# Antibody Fv variants against a bacterial DUF2442 domain-containing protein

Target, a DUF2442 domain-containing protein: MDRATPLIRSVATPAHARVSIDASDGNRYEADLSSLSAVYCFPPDAAEWSRVSIDSDGLALVWASGFEVHVDQIIGLATRAEPIASRMVRS

Starting Fv, with VH and VL each numbered sequentially: VH: EVQLQQSGAELVKPGASVKLSCKASGYTFTDYYIHWVKQRPGRGLEWIGRILVSYGYTKYNLKFKSKATLTVDKPSSTAYMQLSSLTSEDSAVYYCARSFPFSGSILDYWGQGTTLTVSS VL: QAVVTQESALTTSPGETVTLTCRSSTGAVAEGHSANWVQEKPRHLFTGLIGGTSNRFPGVPARFSGSLIGNKAALTITGAQTEDEAIYFCALVYDRVNVFGGGTKLTVL

Folding the sequences together gives this model.
Amino acid sequence: MDRATPLIRSVATPAHARVSIDASDGNRYEADLSSLSAVYCFPPDAAEWSRVSIDSDGLALVWASGFEVHVDQIIGLATRAEPIASRMVRS
Amino acid sequence: EVQLQQSGAELVKPGASVKLSCKASGYTFTDYYIHWVKQRPGRGLEWIGRILVSYGYTKYNLKFKSKATLTVDKPSSTAYMQLSSLTSEDSAVYYCARSFPFSGSILDYWGQGTTLTVSS
Amino acid sequence: QAVVTQESALTTSPGETVTLTCRSSTGAVAEGHSANWVQEKPRHLFTGLIGGTSNRFPGVPARFSGSLIGNKAALTITGAQTEDEAIYFCALVYDRVNVFGGGTKLTVL
């Protein structure tokens, strides 16, 4: 019964409060985290937002302010999920 | 009125295991982390680890990684810490504390503590 | 392993401003260390005061403030009151692991 938590392989910050992650499950997730902007340590601008890192376990995004979001929280807030490799199959 | 109600004092023998409990009330248990902290007289506080209740995701202080196991039971709003292979060094007061959502470093509400005595 | 160091004891008087500090063995304390200040009153009564270096928890009196000063995290009590007599712990975060200082016993006379 291993519903393995996907690892975050890469992250992009296309705009303040937005992330795009490539996960080990073969999907790209795009999430809008602006609903969390009231959290005291939420990075306040695009510059601080872009300085995100993936934690050493690959399970969370972390910011210098102390804001953190687990991969399953990102997936739960995702506005879009799409297979990373599926586009090449149809061409 | 957030409350973290911890289980009662434990007296155990070296080599045994014990499971301490922390029952949460007054908030949505699954939205928060639960942390565990050790206090020995004159030695301050040691952070043991935390669990993200919604997903069971754990992070441990390396010092405690082979000693402590953190789990939760969501239906009962109860967090657990199992301590294994007990020695006299494990005699302490143990606290649970919750942390603010989306920041795992902010311990706002604390339980009352559980005293563990490991004695031959 | 990182060591977090606090003054062992400080004494102040009602109405005075006192600053408690929290030093890291690894160098300057930065925002990413996310300093957390916790008050311990008698009979193991722990209360969170400040998180993320400067963010006061709801219900914590405005006289408590957190900052970074001179490479350290600092808790400042502006206008100390007799009920502020307590032990104050700081915790700093290293790679998502919390490390507590030894605590500062504050006496208010």
């Amino acid at each position: 019964m291993d519903r393995a938590t996907p690892l975050i392989r890469s992250v992009a910050t296309p705009a303040h409060a937005r992330v795009s992650i490539d996960a080990s499950d073969g999907n790209r997730y795009e999430a809008d985290l602006s609903s969390l902007s009231a959290v005291y340590c939420f990075p306040p601008d695009a510059a601080e937002w872009s300085r995100v890192s993936i934690d050493s376990d690959g399970l969370a995004l972390v910011w210098a302010s102390g804001f953190e979001v687990h991969v399953d929280q990102i997936i739960g807030l995702a506005t879009r999920a799409e297979p990373i490799a599926s586009r090449m199959v149809r061409s | 009125e957030v409350q973290l109600q911890q289980s009662g004092a434990e007296l155990v023998k070296p080599g045994a295991s014990v499971k301490l409990s922390c029952k949460a009330s007054g908030y949505t248990f699954t939205d928060y982390y639960i942390h565990w902290v050790k206090q020995r007289p004159g030695r301050g506080l040691e952070w043991i680890g935390r669990i993200l209740v919604s997903y069971g995701y754990t992070k441990y202080n390396l010092k405690f990684k082979s000693k402590a196991t953190l789990t939760v039971d969501k239906p009962s709003s109860t967090a657990y810490m199992q301590l294994s292979s007990l020695t006299s060094e494990d005699s302490a007061v143990y606290y649970c504390a919750r942390s603010f959502p989306f920041s795992g470093s902010i311990l706002d509400y604390w339980g009352q503590g559980t005293t563990l005595t490991v004695s031959s | 392993q990182a060591v977090v160091t606090q003054e062992s004891a400080l004494t102040t008087s009602p109405g005075e401003t006192v600053t408690l500090t929290c030093r890291s063995s690894t160098g300057a304390v930065a925002e990413g260390h996310s300093a957390n200040w916790v008050q311990e009153k008698p009979r193991h009564l722990f209360t969170g005061l400040i998180g993320g270096t400067s963010n006061r928890f709801p219900g914590v009196p405005a006289r408590f403030s957190g900052s970074l000063i001179g490479n350290k995290a600092a808790l400042t009590i502006t206008g100390a009151q007799t009920e502020d007599e307590a032990i104050y712990f700081c915790a700093l975060v290293y790679d998502r692991v919390n490390v507590f200082g030894g605590g500062t016993k504050l006496t208010v006379l």

All structures and binding outcomes were computed, and none was measured.

## VH L52Q + VL N55Y

VH L52 lay against target H70 and Q73, and VL N55 against target Y40. Predicted binding was weaker than for the parent sequence, which was retained. Q52 only grazed Q73, Y55 of VL made no stable contact, and VH Y55 lost its hydrogen bond to the target D72 backbone. Either edit could have been responsible.

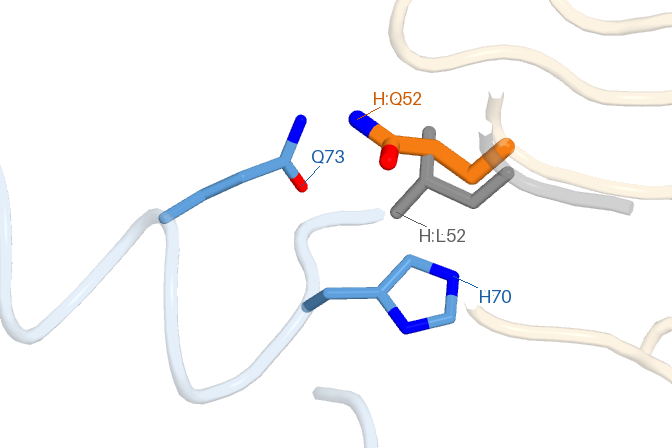
VH L52Q near target H70 and Q73, with the old side chain gray, the new one orange and target residues blue. Here and below, any dashes link polar atoms that lie close in one sampled model; the text follows the consensus of the predictions, so the two can differ.

## VH F102T + VL N55M

VH F102 nestled among target L36, F67, V69 and Q73, while VL N55 touched target Y40. The predicted consequence for complex formation was a large loss, and the variant was discarded. M55 still reached Y40. T102 kept the backbone hydrogen bond to target E68 but lost V69 and Q73, suggesting that threonine underfilled this largely hydrophobic patch.

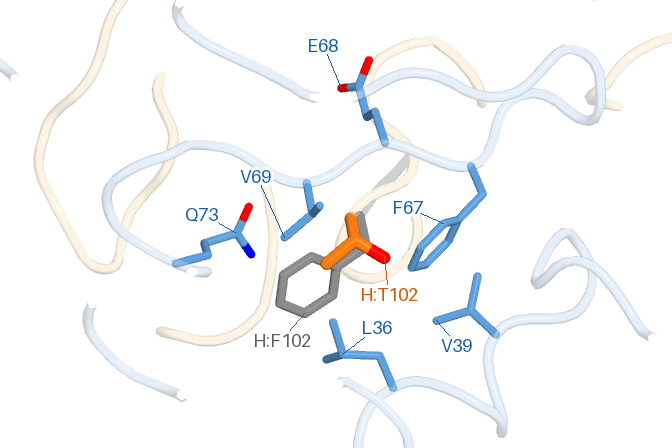
VH F102T among target L36, F67, V69 and Q73.

## VH G104W + VL R96V

The VH G104 backbone hydrogen-bonded to target E68, and VL R96 formed salt bridges with target D55 and E68. The pair was computed to be highly unfavorable for binding and was dropped. The complex could not be modelled reliably, so crowding by tryptophan and loss of charge pairing remained conjectures.

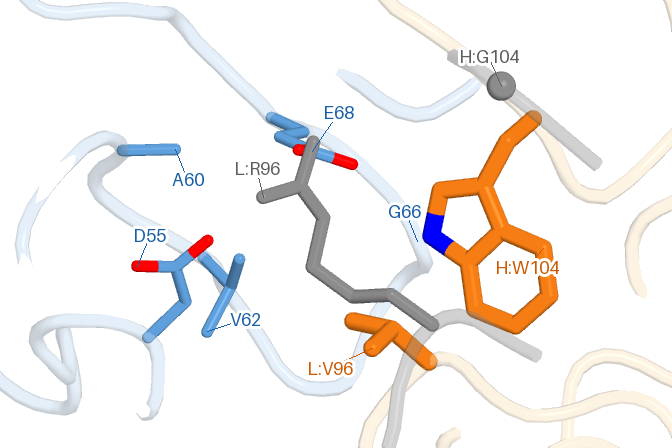
VH G104W + VL R96V near target D55, V62 and E68.

## VH S103L + VH G104K

VH S103 hydrogen-bonded to target Y40, and the G104 backbone to target E68. Expected binding was far worse than that of the parent sequence, which stayed in place. No dependable binding geometry emerged; the CDR-H3 loop may have lacked room for the larger side chains.

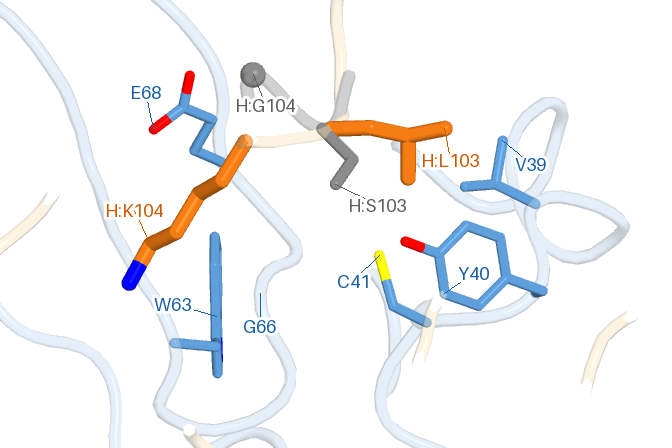
VH S103L + VH G104K near target Y40, G66 and E68.

## VL G32A + VL R96G

VL G32 shared a backbone hydrogen bond with target A64, and VL R96 engaged target D55, V62 and E68. These edits impaired predicted binding and were not kept. A32 merely brushed A64, and G96 held no lasting contact. Removing a positive charge from this acidic surface probably contributed.

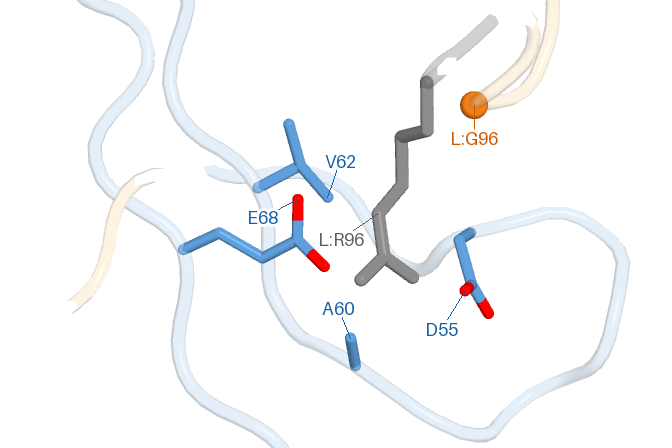
VL R96G near target D55, V62 and E68.

## VH F102L + VH S103Y

VH F102 occupied the hydrophobic patch around target F67, and VH S103 bonded to target Y40. Modelled binding was much weaker, leaving the parent sequence unchanged. The Fv could not be placed with confidence, so contacts offered no explanation.

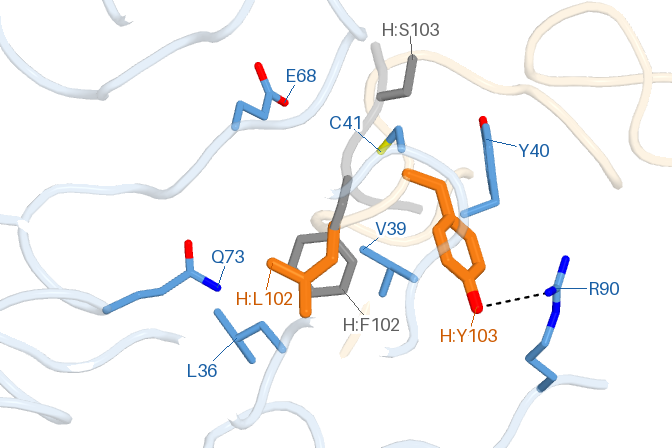
VH F102L + VH S103Y near target L36, Y40 and Q73.

## VH R50V + VL D95Y

VH R50 formed a salt bridge with target E68, and VL D95 a hydrogen bond with target S56. The computed effect on complex formation was a loss, and neither edit was retained. V50 fell out of contact, while Y95 rested against target D55 and S56 without that bond. Hydrogen bonds to target Y40, A64 and E68 also disappeared, suggesting a wider disruption of polar contacts.

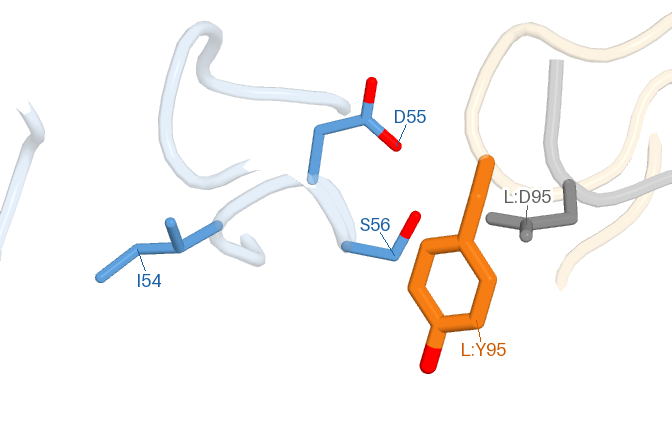
VL D95Y beside target I54, D55 and S56.

## VH S54G + VL H33Y

Neither VH S54 nor VL H33 touched the target consistently. The pair was favorable for predicted binding and entered the parent sequence. The new residues also lacked stable contacts, so any effect was presumably indirect. Elsewhere, VL F57 gained packing with target Y40, VL D95 with target S56 and VL R96 with target E68, while VH Y55 and S103 lost hydrogen bonds.

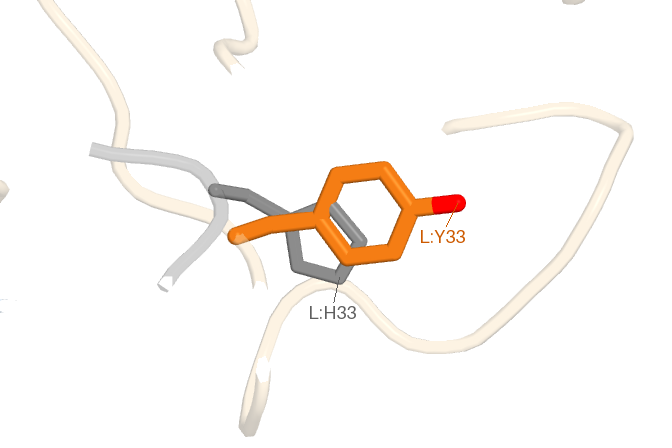
VL H33Y, with the earlier binder superimposed on the new pose and no target residue near enough to draw.

## VH P101R + VH I106F

VH P101 skimmed target V39, and VH I106 leaned on target Y40. Expected binding was better than that of the parent sequence, and both edits were carried forward. R101 lightly touched target E68 and Q73, while F106 spanned target Y40 and G66. The broader aromatic surface may have suited Y40, although its contribution was not isolated.

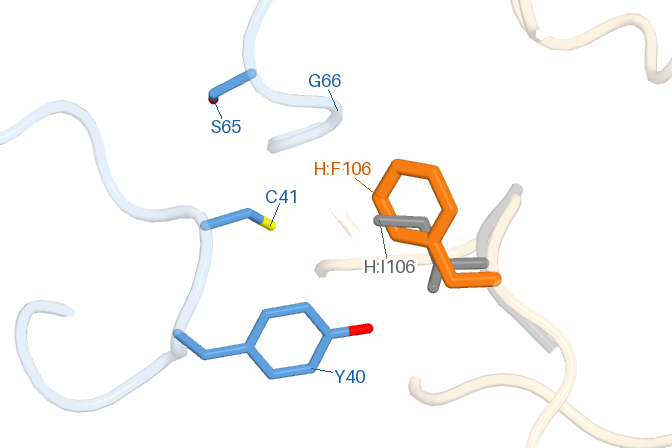
VH I106F near target Y40, C41, S65 and G66.

## VH F102Y + VH G104N

VH F102 filled its patch, now including target V39, and VH G104 sat at the fringe of target G66 and E68. Introducing these edits impaired modelled binding, and they were set aside. Y102 preserved the phenylalanine's contacts and N104 hydrogen-bonded to E68, but VH S103 lost target Y40 and VH F106 lost G66. A side chain at 104 may have displaced the loop.

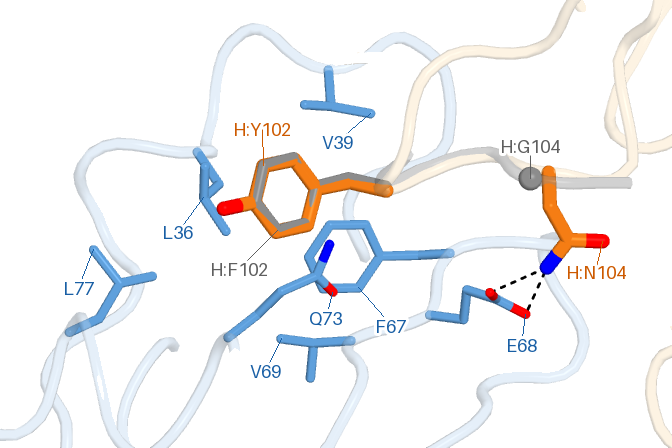
VH F102Y + VH G104N near target L36, F67 and E68.

## VH Y33H + VH R50S

VH Y33 scarcely reached target E68, the salt-bridge partner of VH R50. Predicted binding was roughly equivalent, and the parent sequence was kept. S50 lost the bridge, but H33 formed a hydrogen bond to the same glutamate, possibly compensating.

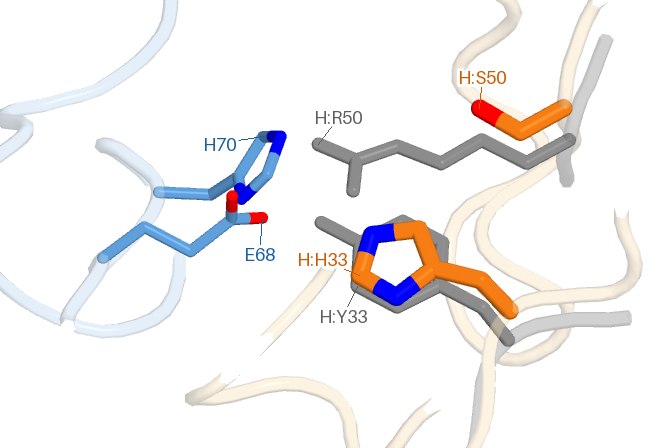
VH Y33H + VH R50S near target E68 and H70.

## VH F102Y + VL Y33F

VH F102 sat in the hydrophobic patch, and VL Y33 grazed target A64. The edits made little difference to computed complex formation and were not adopted. Both new rings kept their predecessors' contacts. Tyrosine thus appeared tolerable at VH 102, pointing to VH G104N as the likelier cause of the earlier loss.

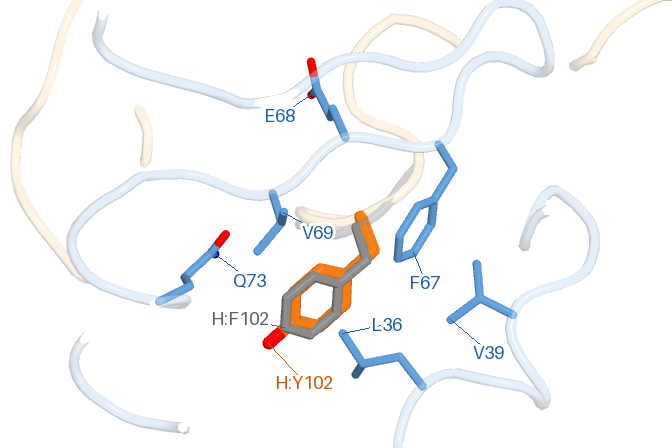
VH F102Y among target L36, V39, F67 and V69.

## VH F100Y + VH R101G

VH F100 rested on target V39, and VH R101 brushed target E68 and Q73. The combination was predicted to be unfavorable for binding and was rejected. Y100 and G101 made similar contacts, but VH F102 lost V39 and VH S103 lost target Y40. Glycine may have loosened this part of CDR-H3.

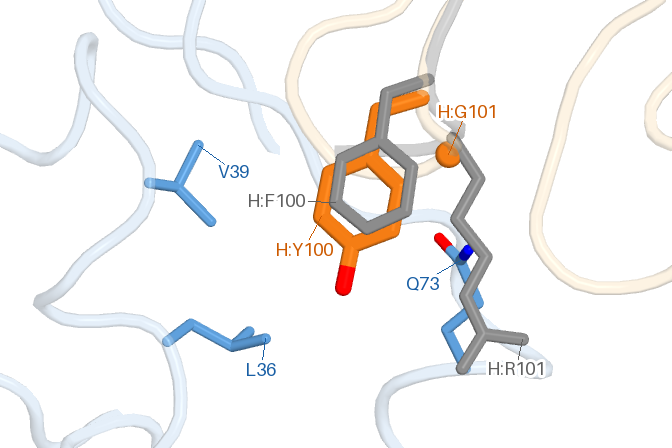
VH F100Y + VH R101G near target L36, V39 and Q73.

## VH L52F + VH F106Y

VH L52 contacted target H70, and VH F106 covered target Y40 and G66. Modelled binding was on par with that of the parent sequence, which was retained. F52 lost H70, whereas Y106 lay against target Y40 and C41 and hydrogen-bonded to the target S65 backbone. The changes may have offset each other.

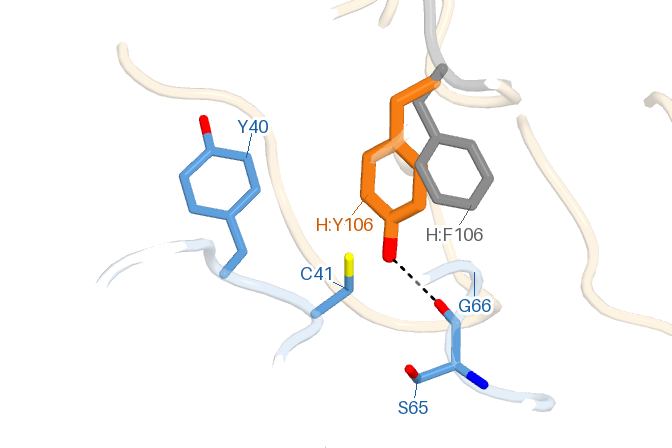
VH F106Y near target Y40, C41 and S65.

## VL G51D + VL D95K

Framework residue VL G51 just reached target Y40, while VL D95 hydrogen-bonded to target S56 beside the like-charged target D55. The edits severely impaired predicted binding and were discarded. D51 gained a hydrogen bond to Y40, but K95 lost S56 and formed no salt bridge with D55. The bridge from VH K59 to target D57 also broke. The S56 bonds may have mattered more than charge matching, or the framework may have tolerated aspartate poorly.

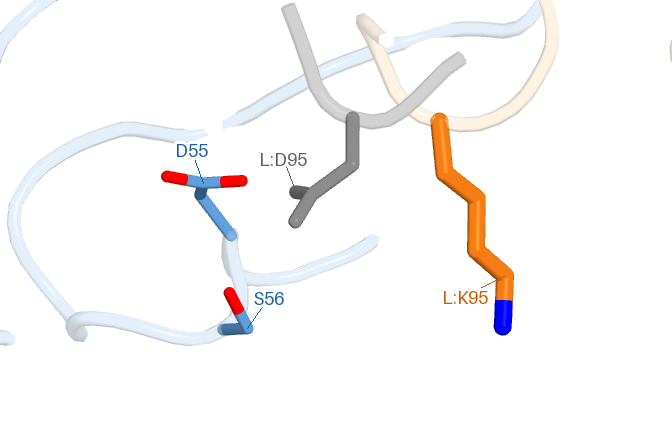
VL D95K beside target D55 and S56.

## VH Y33K + VH F102W

VH Y33 had marginal contact with target E68, and VH F102 occupied the hydrophobic patch. Computed binding was far weaker, so the parent sequence stood. Yet K33 formed a salt bridge with E68, and W102 added target L77 to the existing contacts. These gains did not explain the result; strain from the larger ring or the cost of burying lysine were possibilities.

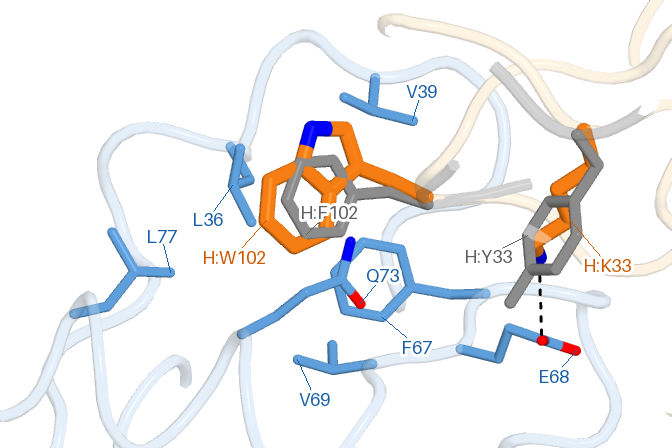
VH Y33K + VH F102W near target F67, E68 and L77.

## VH G54K + VH S103F

VH G54 had no regular partner, and VH S103 touched target Y40. The pair had essentially no predicted effect on complex formation and was not carried forward. K54 remained unengaged. F103 spread across target Y40, C41 and G66 while VH F106 lost Y40 and G66, suggesting that the rings competed for one surface.

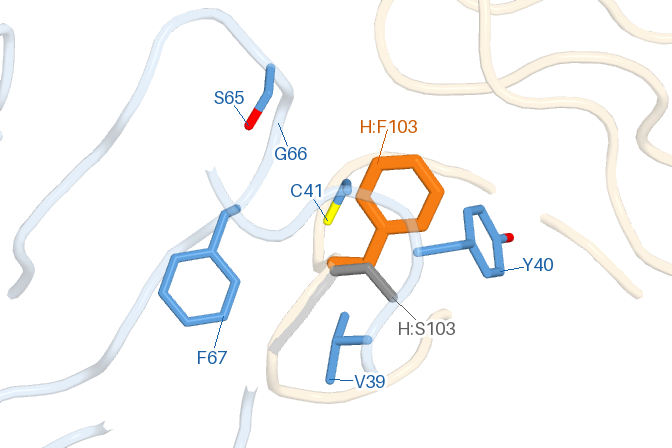
VH S103F near target Y40, C41 and G66.

## VH Y57Q + VH S105G

VH Y57 hydrogen-bonded to target T5 and D72 and lay against target H70, while VH S105 skimmed target E68. The edits were favorable for expected binding and were kept. Q57 retained T5 and H70 but released D72, and G105 remained peripheral. Contacts did not account for the gain, though glycine may have eased the CDR-H3 conformation.

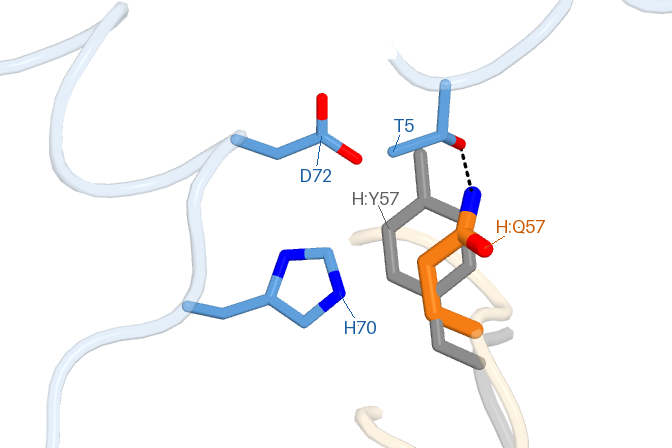
VH Y57Q near target T5, H70 and D72.

## VH S54G + Y57Q + P101R + S105G + I106F with VL H33Y

The best design overall combined these edits: VH: EVQLQQSGAELVKPGASVKLSCKASGYTFTDYYIHWVKQRPGRGLEWIGRILVGYGQTKYNLKFKSKATLTVDKPSSTAYMQLSSLTSEDSAVYYCARSFRFSGGFLDYWGQGTTLTVSS VL: QAVVTQESALTTSPGETVTLTCRSSTGAVAEGYSANWVQEKPRHLFTGLIGGTSNRFPGVPARFSGSLIGNKAALTITGAQTEDEAIYFCALVYDRVNVFGGGTKLTVL

Its predicted binding was far better than that of the starting Fv, and its interface was modelled with confidence.

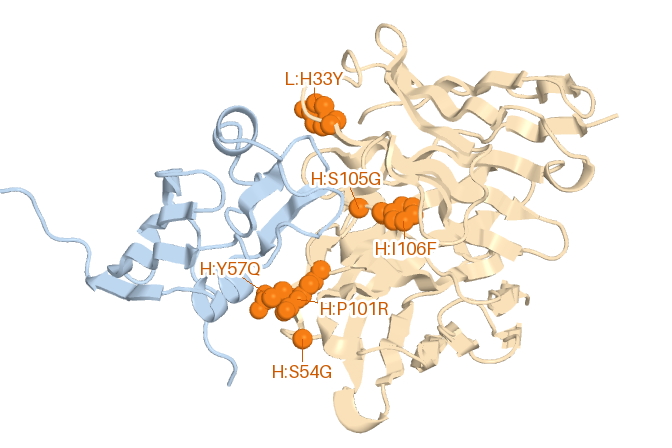
The final complex, with the target pale blue, the binder pale orange and side chains that differ from the start as orange spheres.

The predictions favored phenylalanine or tyrosine at VH 102, set against target L36, F67, V69 and Q73 with its backbone bonded to target E68. They also favored basic partners for the target's acidic residues: VL R96 for D55 and D57, VH K59 for D57, and VH R50 for E68, although R50 was dispensable when accompanied by VH Y33H. VL D95 supplied hydrogen bonds to target S56, VH L52, Y55 and Q57 covered target H70, D72 and Q73, and the small polar VH S103 and VL N55 met target Y40.

The predicted gains came from paired edits around this core and were not always traceable to contacts; even VH F106 was not a firm contact in the final model. Every variant that replaced VH G104, VL D95 or VL R96, or put threonine, leucine or tryptophan at VH 102, was predicted to bind worse, although each carried a second edit. The predictions therefore favored avoiding those changes, even where they added a hydrogen bond or extra packing.